The binder covered a mostly helical surface of an ArsR/SmtB family metalloregulator from Actinomycetes, a mix of small side chains, polar groups and arginines with a pair of strands at one edge. The binder itself was a 71-residue miniprotein that made contact mainly through its second and fourth helices. All structures and outcomes here were computed, with each edit judged from a predicted interface and nothing measured.

Target sequence: MDAPLHRRKAEFFKTLGHPARIRILELLSQRDHAVHELLEQIDIGPSNLSQQLAVLRRHALVVSRRHGNEVLYSLGMPEAARLLEVARSIVEHPDAAGVRLPEADADREHHRPGAPPDGRE

Starting binder: MSDKEKFKKKLKAFENIEDEDKKFKLFNELIEETKDKEVKKERFKYGIEKYEDKNSDIYDIFSNLYYIYFN

Predicted structure:
């Protein structure tokens, strides 16, 4: 046993704590996408997108396959889609009105418990 | 050291970088220094072939870049 479960969960959430990775997962939750379709819908460069996809694939959150001259990406596990739905419910919860999430750090901006969640980096 | 050997050495160093932000930045610099389209194609093919049986992040990155730039 290399690491306790709560540490593994923390690392998992750190992996998800990137807007481009969230957006990729949201798109793949809707349907499979070719790499060029992801590039068109996410305003990031090819090298950035390629690296984010590699990170997500390493964590089994996405899978890929060649289909002719295309590389198609799919959601790697349906639990990721459900997690995103729960995260949306939390972010949009009426009791959380006015809460703003930090950019890449869980403790930074606005009306967060004990610290603002804003995009200050 | 030739340009090909310098590229291969830098690529091998990336295998050991665990910091994602550092890896991203250094990889982008490596790609941007490759201005010639035919050199870019050769380097992306090398990355694909070198890492194909390792199932690594580097393979995935070069496979996607090759597709984006040359498909």
């Amino acid at each position: 046993m290399d690491a306790p479960l709560h540490r593994r969960k923390a690392e998992f959430f750190k992996t998800l704590g990137h807007p481009a990775r969230i957006r990729i997962l949201e798109l793949l939750s809707q349907r499979d996408h070719a790499v060029h379709e992801l590039l068109e819908q996410i305003d990031i460069g090819p090298s950035n997108l390629s690296q984010q996809l590699a990170v997500l694939r390493r964590h089994a959150l996405v899978v890929s396959r060649r289909h002719g001259n295309e590389v198609l990406y799919s959601l790697g596990m349906p639990e990721a889609a459900r997690l995103l739905e729960v995260a949306r419910s939390i972010v949009e919860h009426p009791d959380a009105a006015g809460v703003r999430l930090p950019e890449a750090d869980a403790d930074r901006e606005h009306h967060r418990p004990g610290a603002p969640p804003d995009g200050r980096e | 050291m030739s340009d090909k050997e310098k590229f291969k050495k830098k690529l091998k160093a990336f295998e050991n970088i665990e910091d994602e932000d550092k890896k991203f930045k250094l990889f982008n610099e490596l790609i941007e220094e490759t201005k010639d389209k035919e050199v870019k194609k050769e380097r992306f093919k090398y990355g694909i072939e070198k890492y194909e049986d390792k199932n690594s992040d580097i393979y995935d990155i070069f496979s996607n870049l090759y597709y984006i730039y040359f498909n």

Every edit was to the binder. The first step was N64→T in helix 4, where the asparagine lay against target S50 and hydrogen-bonded to target Y73. Predicted affinity increased greatly, making this the best design so far. Threonine kept the S50 contact and the hydrogen bond, and binder L65 now reached S50 too. The compact, branched side chain probably let the helix sit more snugly.

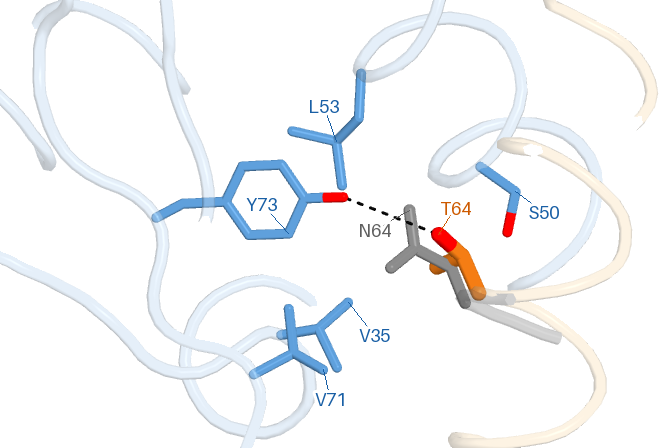
N64→T near target S50 and Y73, with the old side chain gray, the new one orange and target residues blue. In every panel, a dashed line is a polar contact in that particular model; the description keeps to bonds found in a majority of the models.

Next came K23→R/F24→V in helix 2. K23 only grazed target Q51, while F24 covered target Q51, Q52 and V55 and made a backbone hydrogen bond with Q51. Predicted affinity decreased. Arginine remained peripheral, and valine touched only target N48 and Q51, suggesting it was too small to replace the ring.

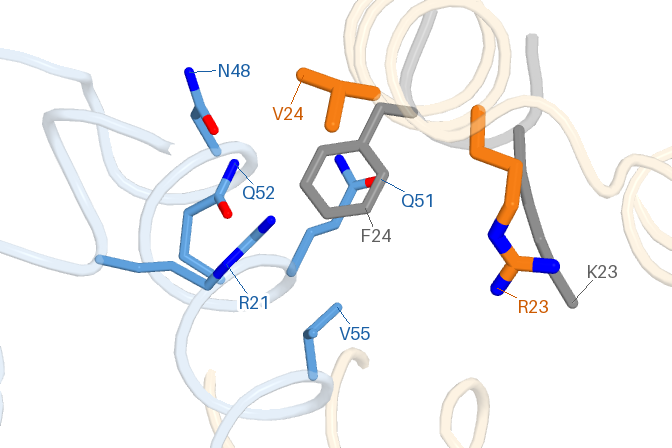
K23→R/F24→V beside target N48, Q51, Q52 and V55.

L65→W replaced a helix 4 leucine resting on target P46 and S50. The result was a large decrease in predicted affinity. The binder could no longer be placed reliably, perhaps because the indole had no room.

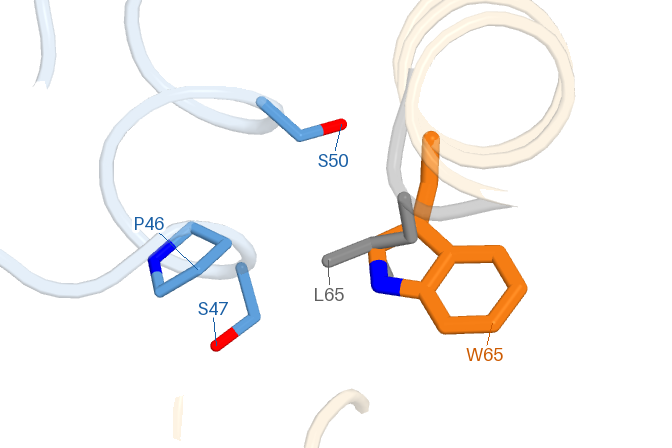
L65→W near target P46, S47 and S50.

K23→R/I61→V paired the peripheral lysine with a helix 4 isoleucine touching target S50, Q51 and A54. Predicted affinity was essentially unchanged, and the pair was not kept. Valine lost A54, while binder N28 reached target N48 and binder Y67 hydrogen-bonded to the backbone of target V71, possibly compensating.

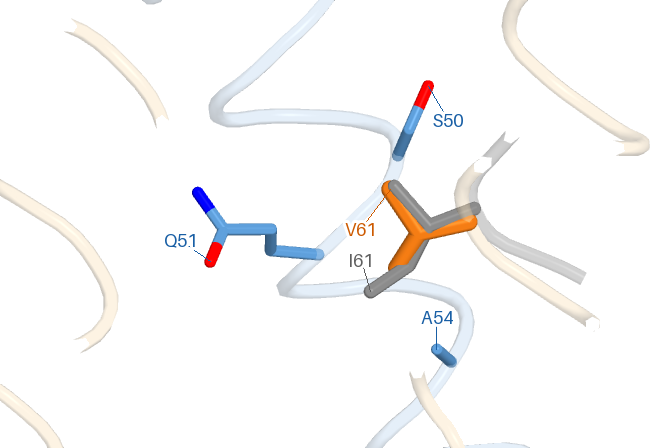
I61→V facing target S50, Q51 and A54.

In E20→D/S56→P, the helix 2 glutamate had formed a salt bridge with target R21, and the loop serine had no consistent partner. Predicted affinity decreased sharply. Aspartate merely brushed target R58, proline made no lasting contact, and the hydrogen bonds from binder F24 and T64 disappeared. Either a shorter acid or a stiffer loop could have been responsible.

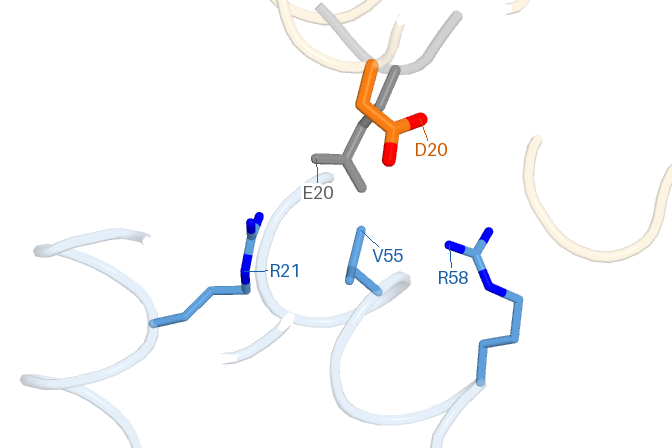
E20→D near target R21, V55 and R58.

I61→L returned to the isoleucine over target S50, Q51 and A54. This step brought a steep decrease in predicted affinity. Leucine touched the same three and added a backbone hydrogen bond with S50, but the binder shifted and its D57 left target A54. Branching next to the backbone, shared by isoleucine and valine, may suit this spot better.

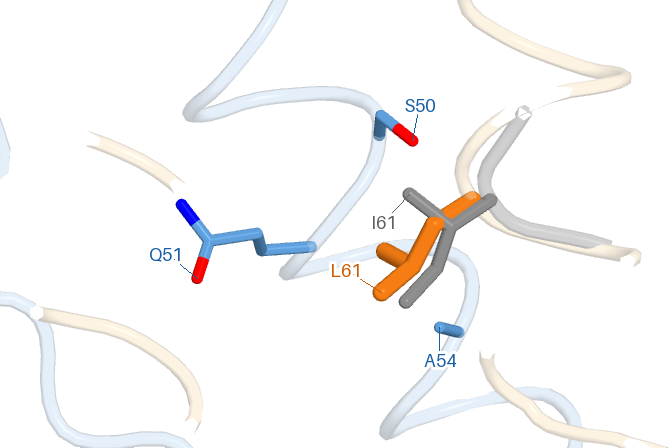
I61→L at target S50, Q51 and A54, with the old binder laid onto the new pose.

F24→W changed the ring spanning target Q51, Q52 and V55. Predicted affinity decreased by a wide margin. Tryptophan touched only Q51, binder F27 lost that residue, and binder E20 lost its bridge to target R21. The larger ring probably disturbed how helix 2 lay.

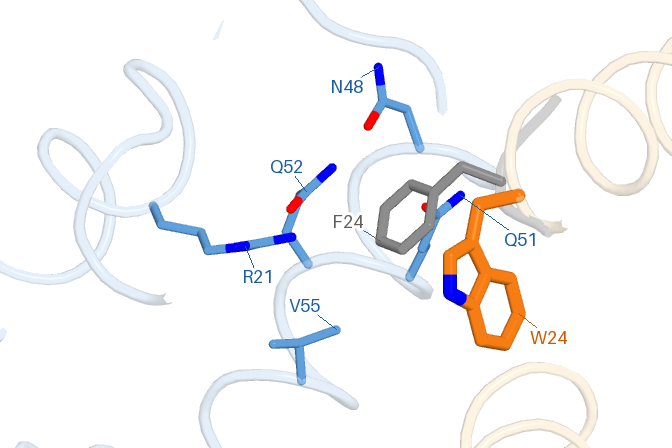
F24→W near target R21, Q51, Q52 and V55.

F24→K put a charged chain in place of the same ring on target Q51, Q52 and V55. Again the decrease in predicted affinity was large. Lysine retained only a contact with Q51. It lacks a flat nonpolar face, and its charge may have been unwelcome near target R21.

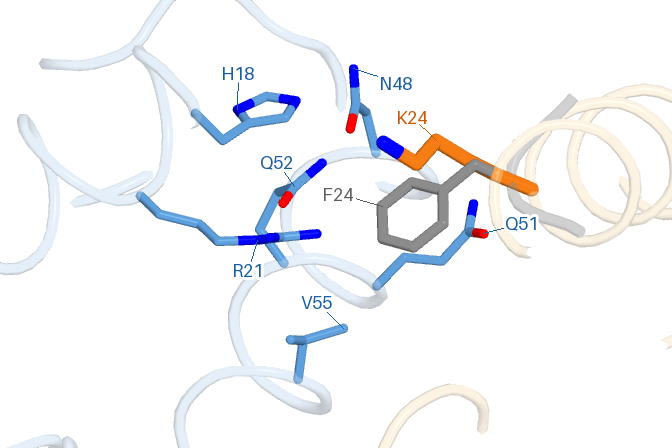
F24→K near target R21, Q51, Q52 and V55.

I61→V/T64→N altered two residues that shared target S50, with I61 also touching target Q51 and A54 and T64 bonded to target Y73. Predicted affinity decreased substantially. Valine gave up A54, and asparagine kept the Y73 bond but traded S50 for target V35. Given the first step, losing threonine was the likelier cause.

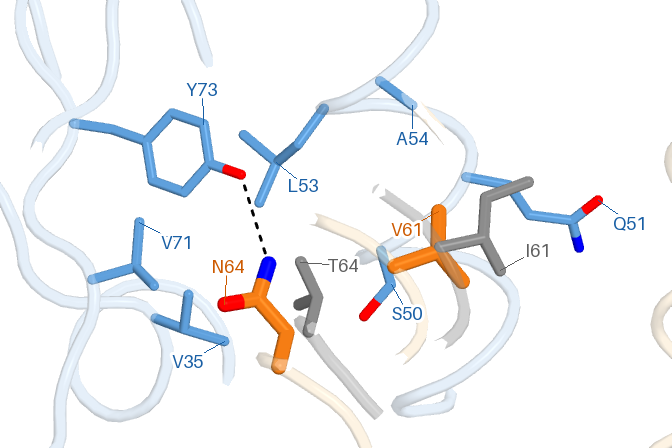
I61→V/T64→N among target V35, S50, Q51, A54 and Y73.

F27→L/T64→N replaced a helix 2 ring lying on target Q51 and the threonine at target S50 and Y73. A large decrease in predicted affinity followed. Leucine found no stable partner, asparagine held only the Y73 bond, and binder N28 lost its hydrogen bond to Q51. With threonine also gone, the cost of F27→L alone remained unclear.

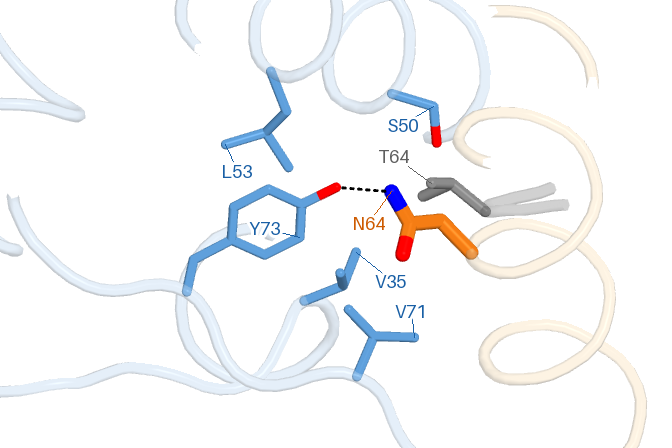
T64→N near target V35, S50 and Y73.

I31→P targeted a helix 2 isoleucine in contact with target S47. Predicted affinity decreased drastically, and no dependable binding arrangement emerged. Proline cannot donate a backbone hydrogen bond, so it probably disrupted the helix.

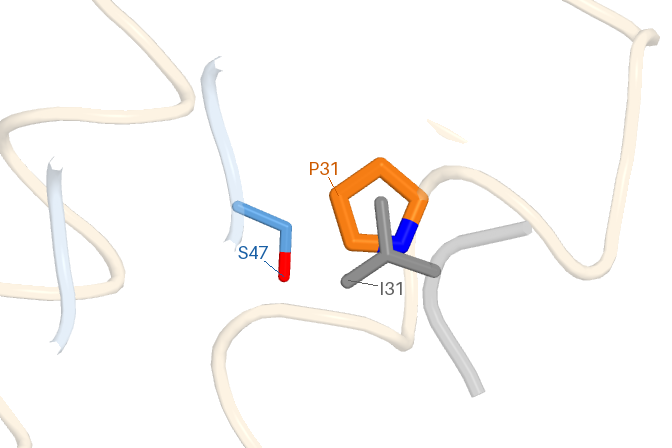
I31→P near target S47, with the variant laid onto the earlier design's pose.

E20→D then came alone, shortening the acid paired with target R21. Predicted affinity showed a large decrease. Aspartate bridged to target R58 instead, binder K23 ended up near that same positive charge, and binder F24 lost its backbone bond with target Q51. Glutamate's extra reach seemed to matter, and this edit could account for the earlier E20→D/S56→P result without the proline.

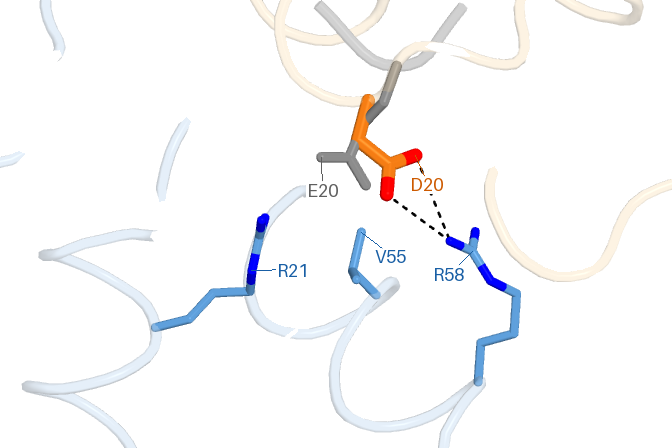
E20→D near target R21, V55 and R58.

K23→R/Y67→E changed the lysine skimming target Q51 and a helix 4 tyrosine lying across target V35, N69, E70 and V71. Predicted affinity increased, and both edits were carried forward in the best design so far. Glutamate kept V71 and formed a salt bridge with target R66, while arginine still hardly engaged the target. The charge pair was the likely benefit, though neither edit was tried alone.

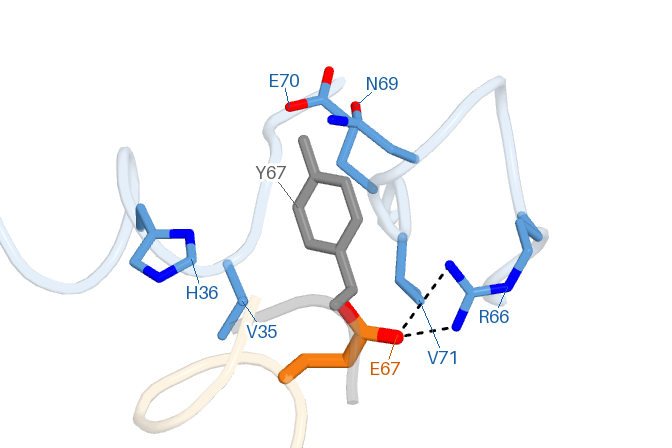
Y67→E near target R66, N69, E70 and V71.

On that background, F24→V removed the ring from target Q51, Q52 and V55. The step decreased predicted affinity. Valine touched only target N48, and binder N28 lost its hydrogen bonds to target S47 and Q51. This isolated valine as a liability, probably because the ring also helped position its neighbors.

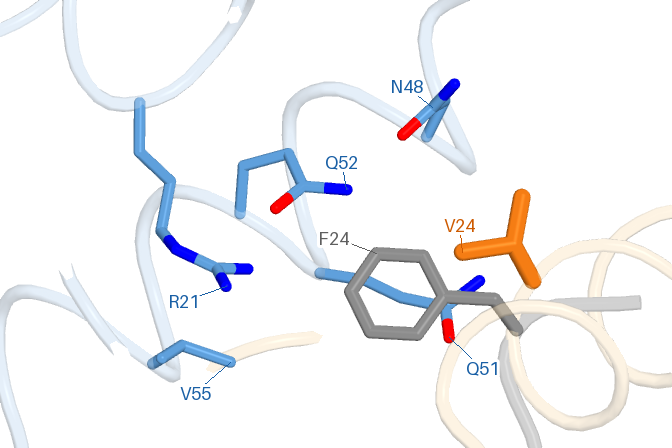
F24→V beside target N48, Q51, Q52 and V55.

R23→N/F24→Y changed the arginine at the fringe of target Q51 and the phenylalanine over target Q51, Q52 and V55. There was a decrease in predicted affinity. Asparagine stayed marginal, while tyrosine hydrogen-bonded to target N48 and kept Q51 but left Q52 and V55. Its hydroxyl may have drawn the ring away, although the two edits were not separated.

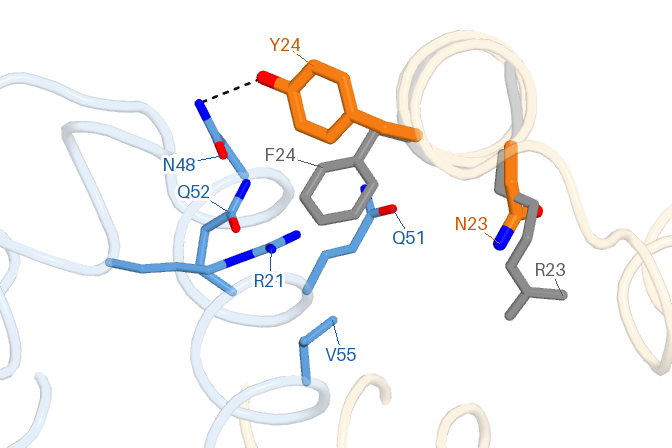
R23→N/F24→Y beside target N48, Q51, Q52 and V55.

I31→M/I68→V replaced the isoleucine at target S47 and a helix 4 isoleucine that met target V35, L39 and P46 and made a backbone hydrogen bond with target H36. Predicted affinity decreased. Methionine kept S47, and valine kept the three nonpolar partners but lost the H36 bond. Looser filling of that patch was plausible, but either edit could have contributed.

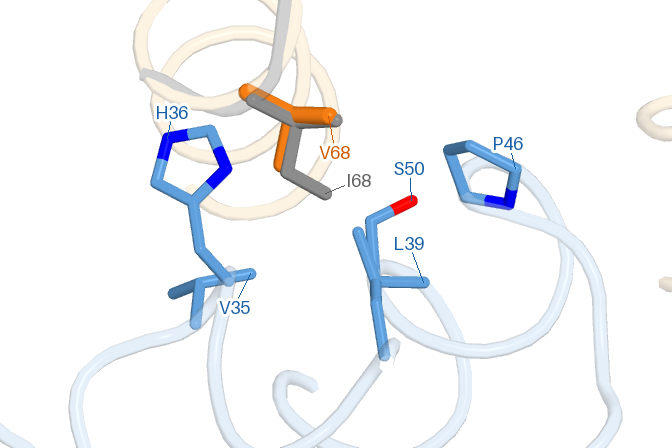
I68→V near target V35, H36, L39 and P46.

The best design overall carried K23→R/N64→T/Y67→E. Its interface was modelled with confidence, and its predicted affinity was far above that of the start.

Final binder: MSDKEKFKKKLKAFENIEDEDKRFKLFNELIEETKDKEVKKERFKYGIEKYEDKNSDIYDIFSTLYEIYFN

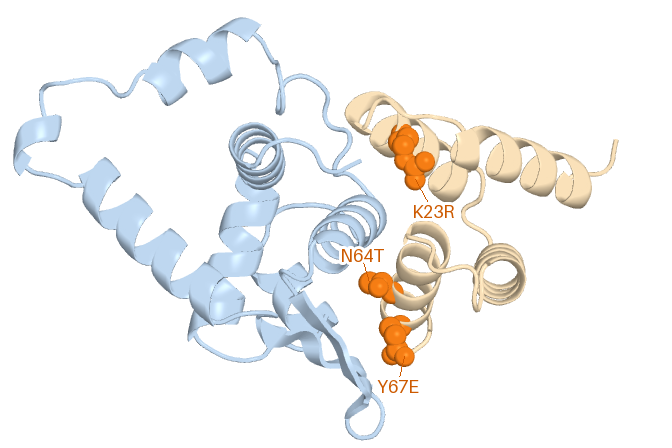
The final complex, with the target pale blue, the binder pale orange and side chains that differ from the start as orange spheres.

For this target, the predictions favored a closely fitted center. On binder helix 2, that meant phenylalanine at 24 over target Q51, Q52 and V55, supported by binder F27, N28 and I31 along target Q51 and S47. On helix 4, they favored threonine at 64 for target S50 and Y73, a β-branched residue at 61, and medium-sized aliphatic side chains at 65 and 68 around target P46.

Around that center, the favored design matched acids to target arginines: binder E20 to R21, E67 to R66, and the never-edited D57 and D60 to R58 and R57. Binder position 23 showed little direct involvement. The changes to avoid, by these predictions, were tryptophan at 24 or 65, valine, lysine and probably tyrosine at 24, leucine at 61, asparagine at 64, aspartate at 20 and proline at 31.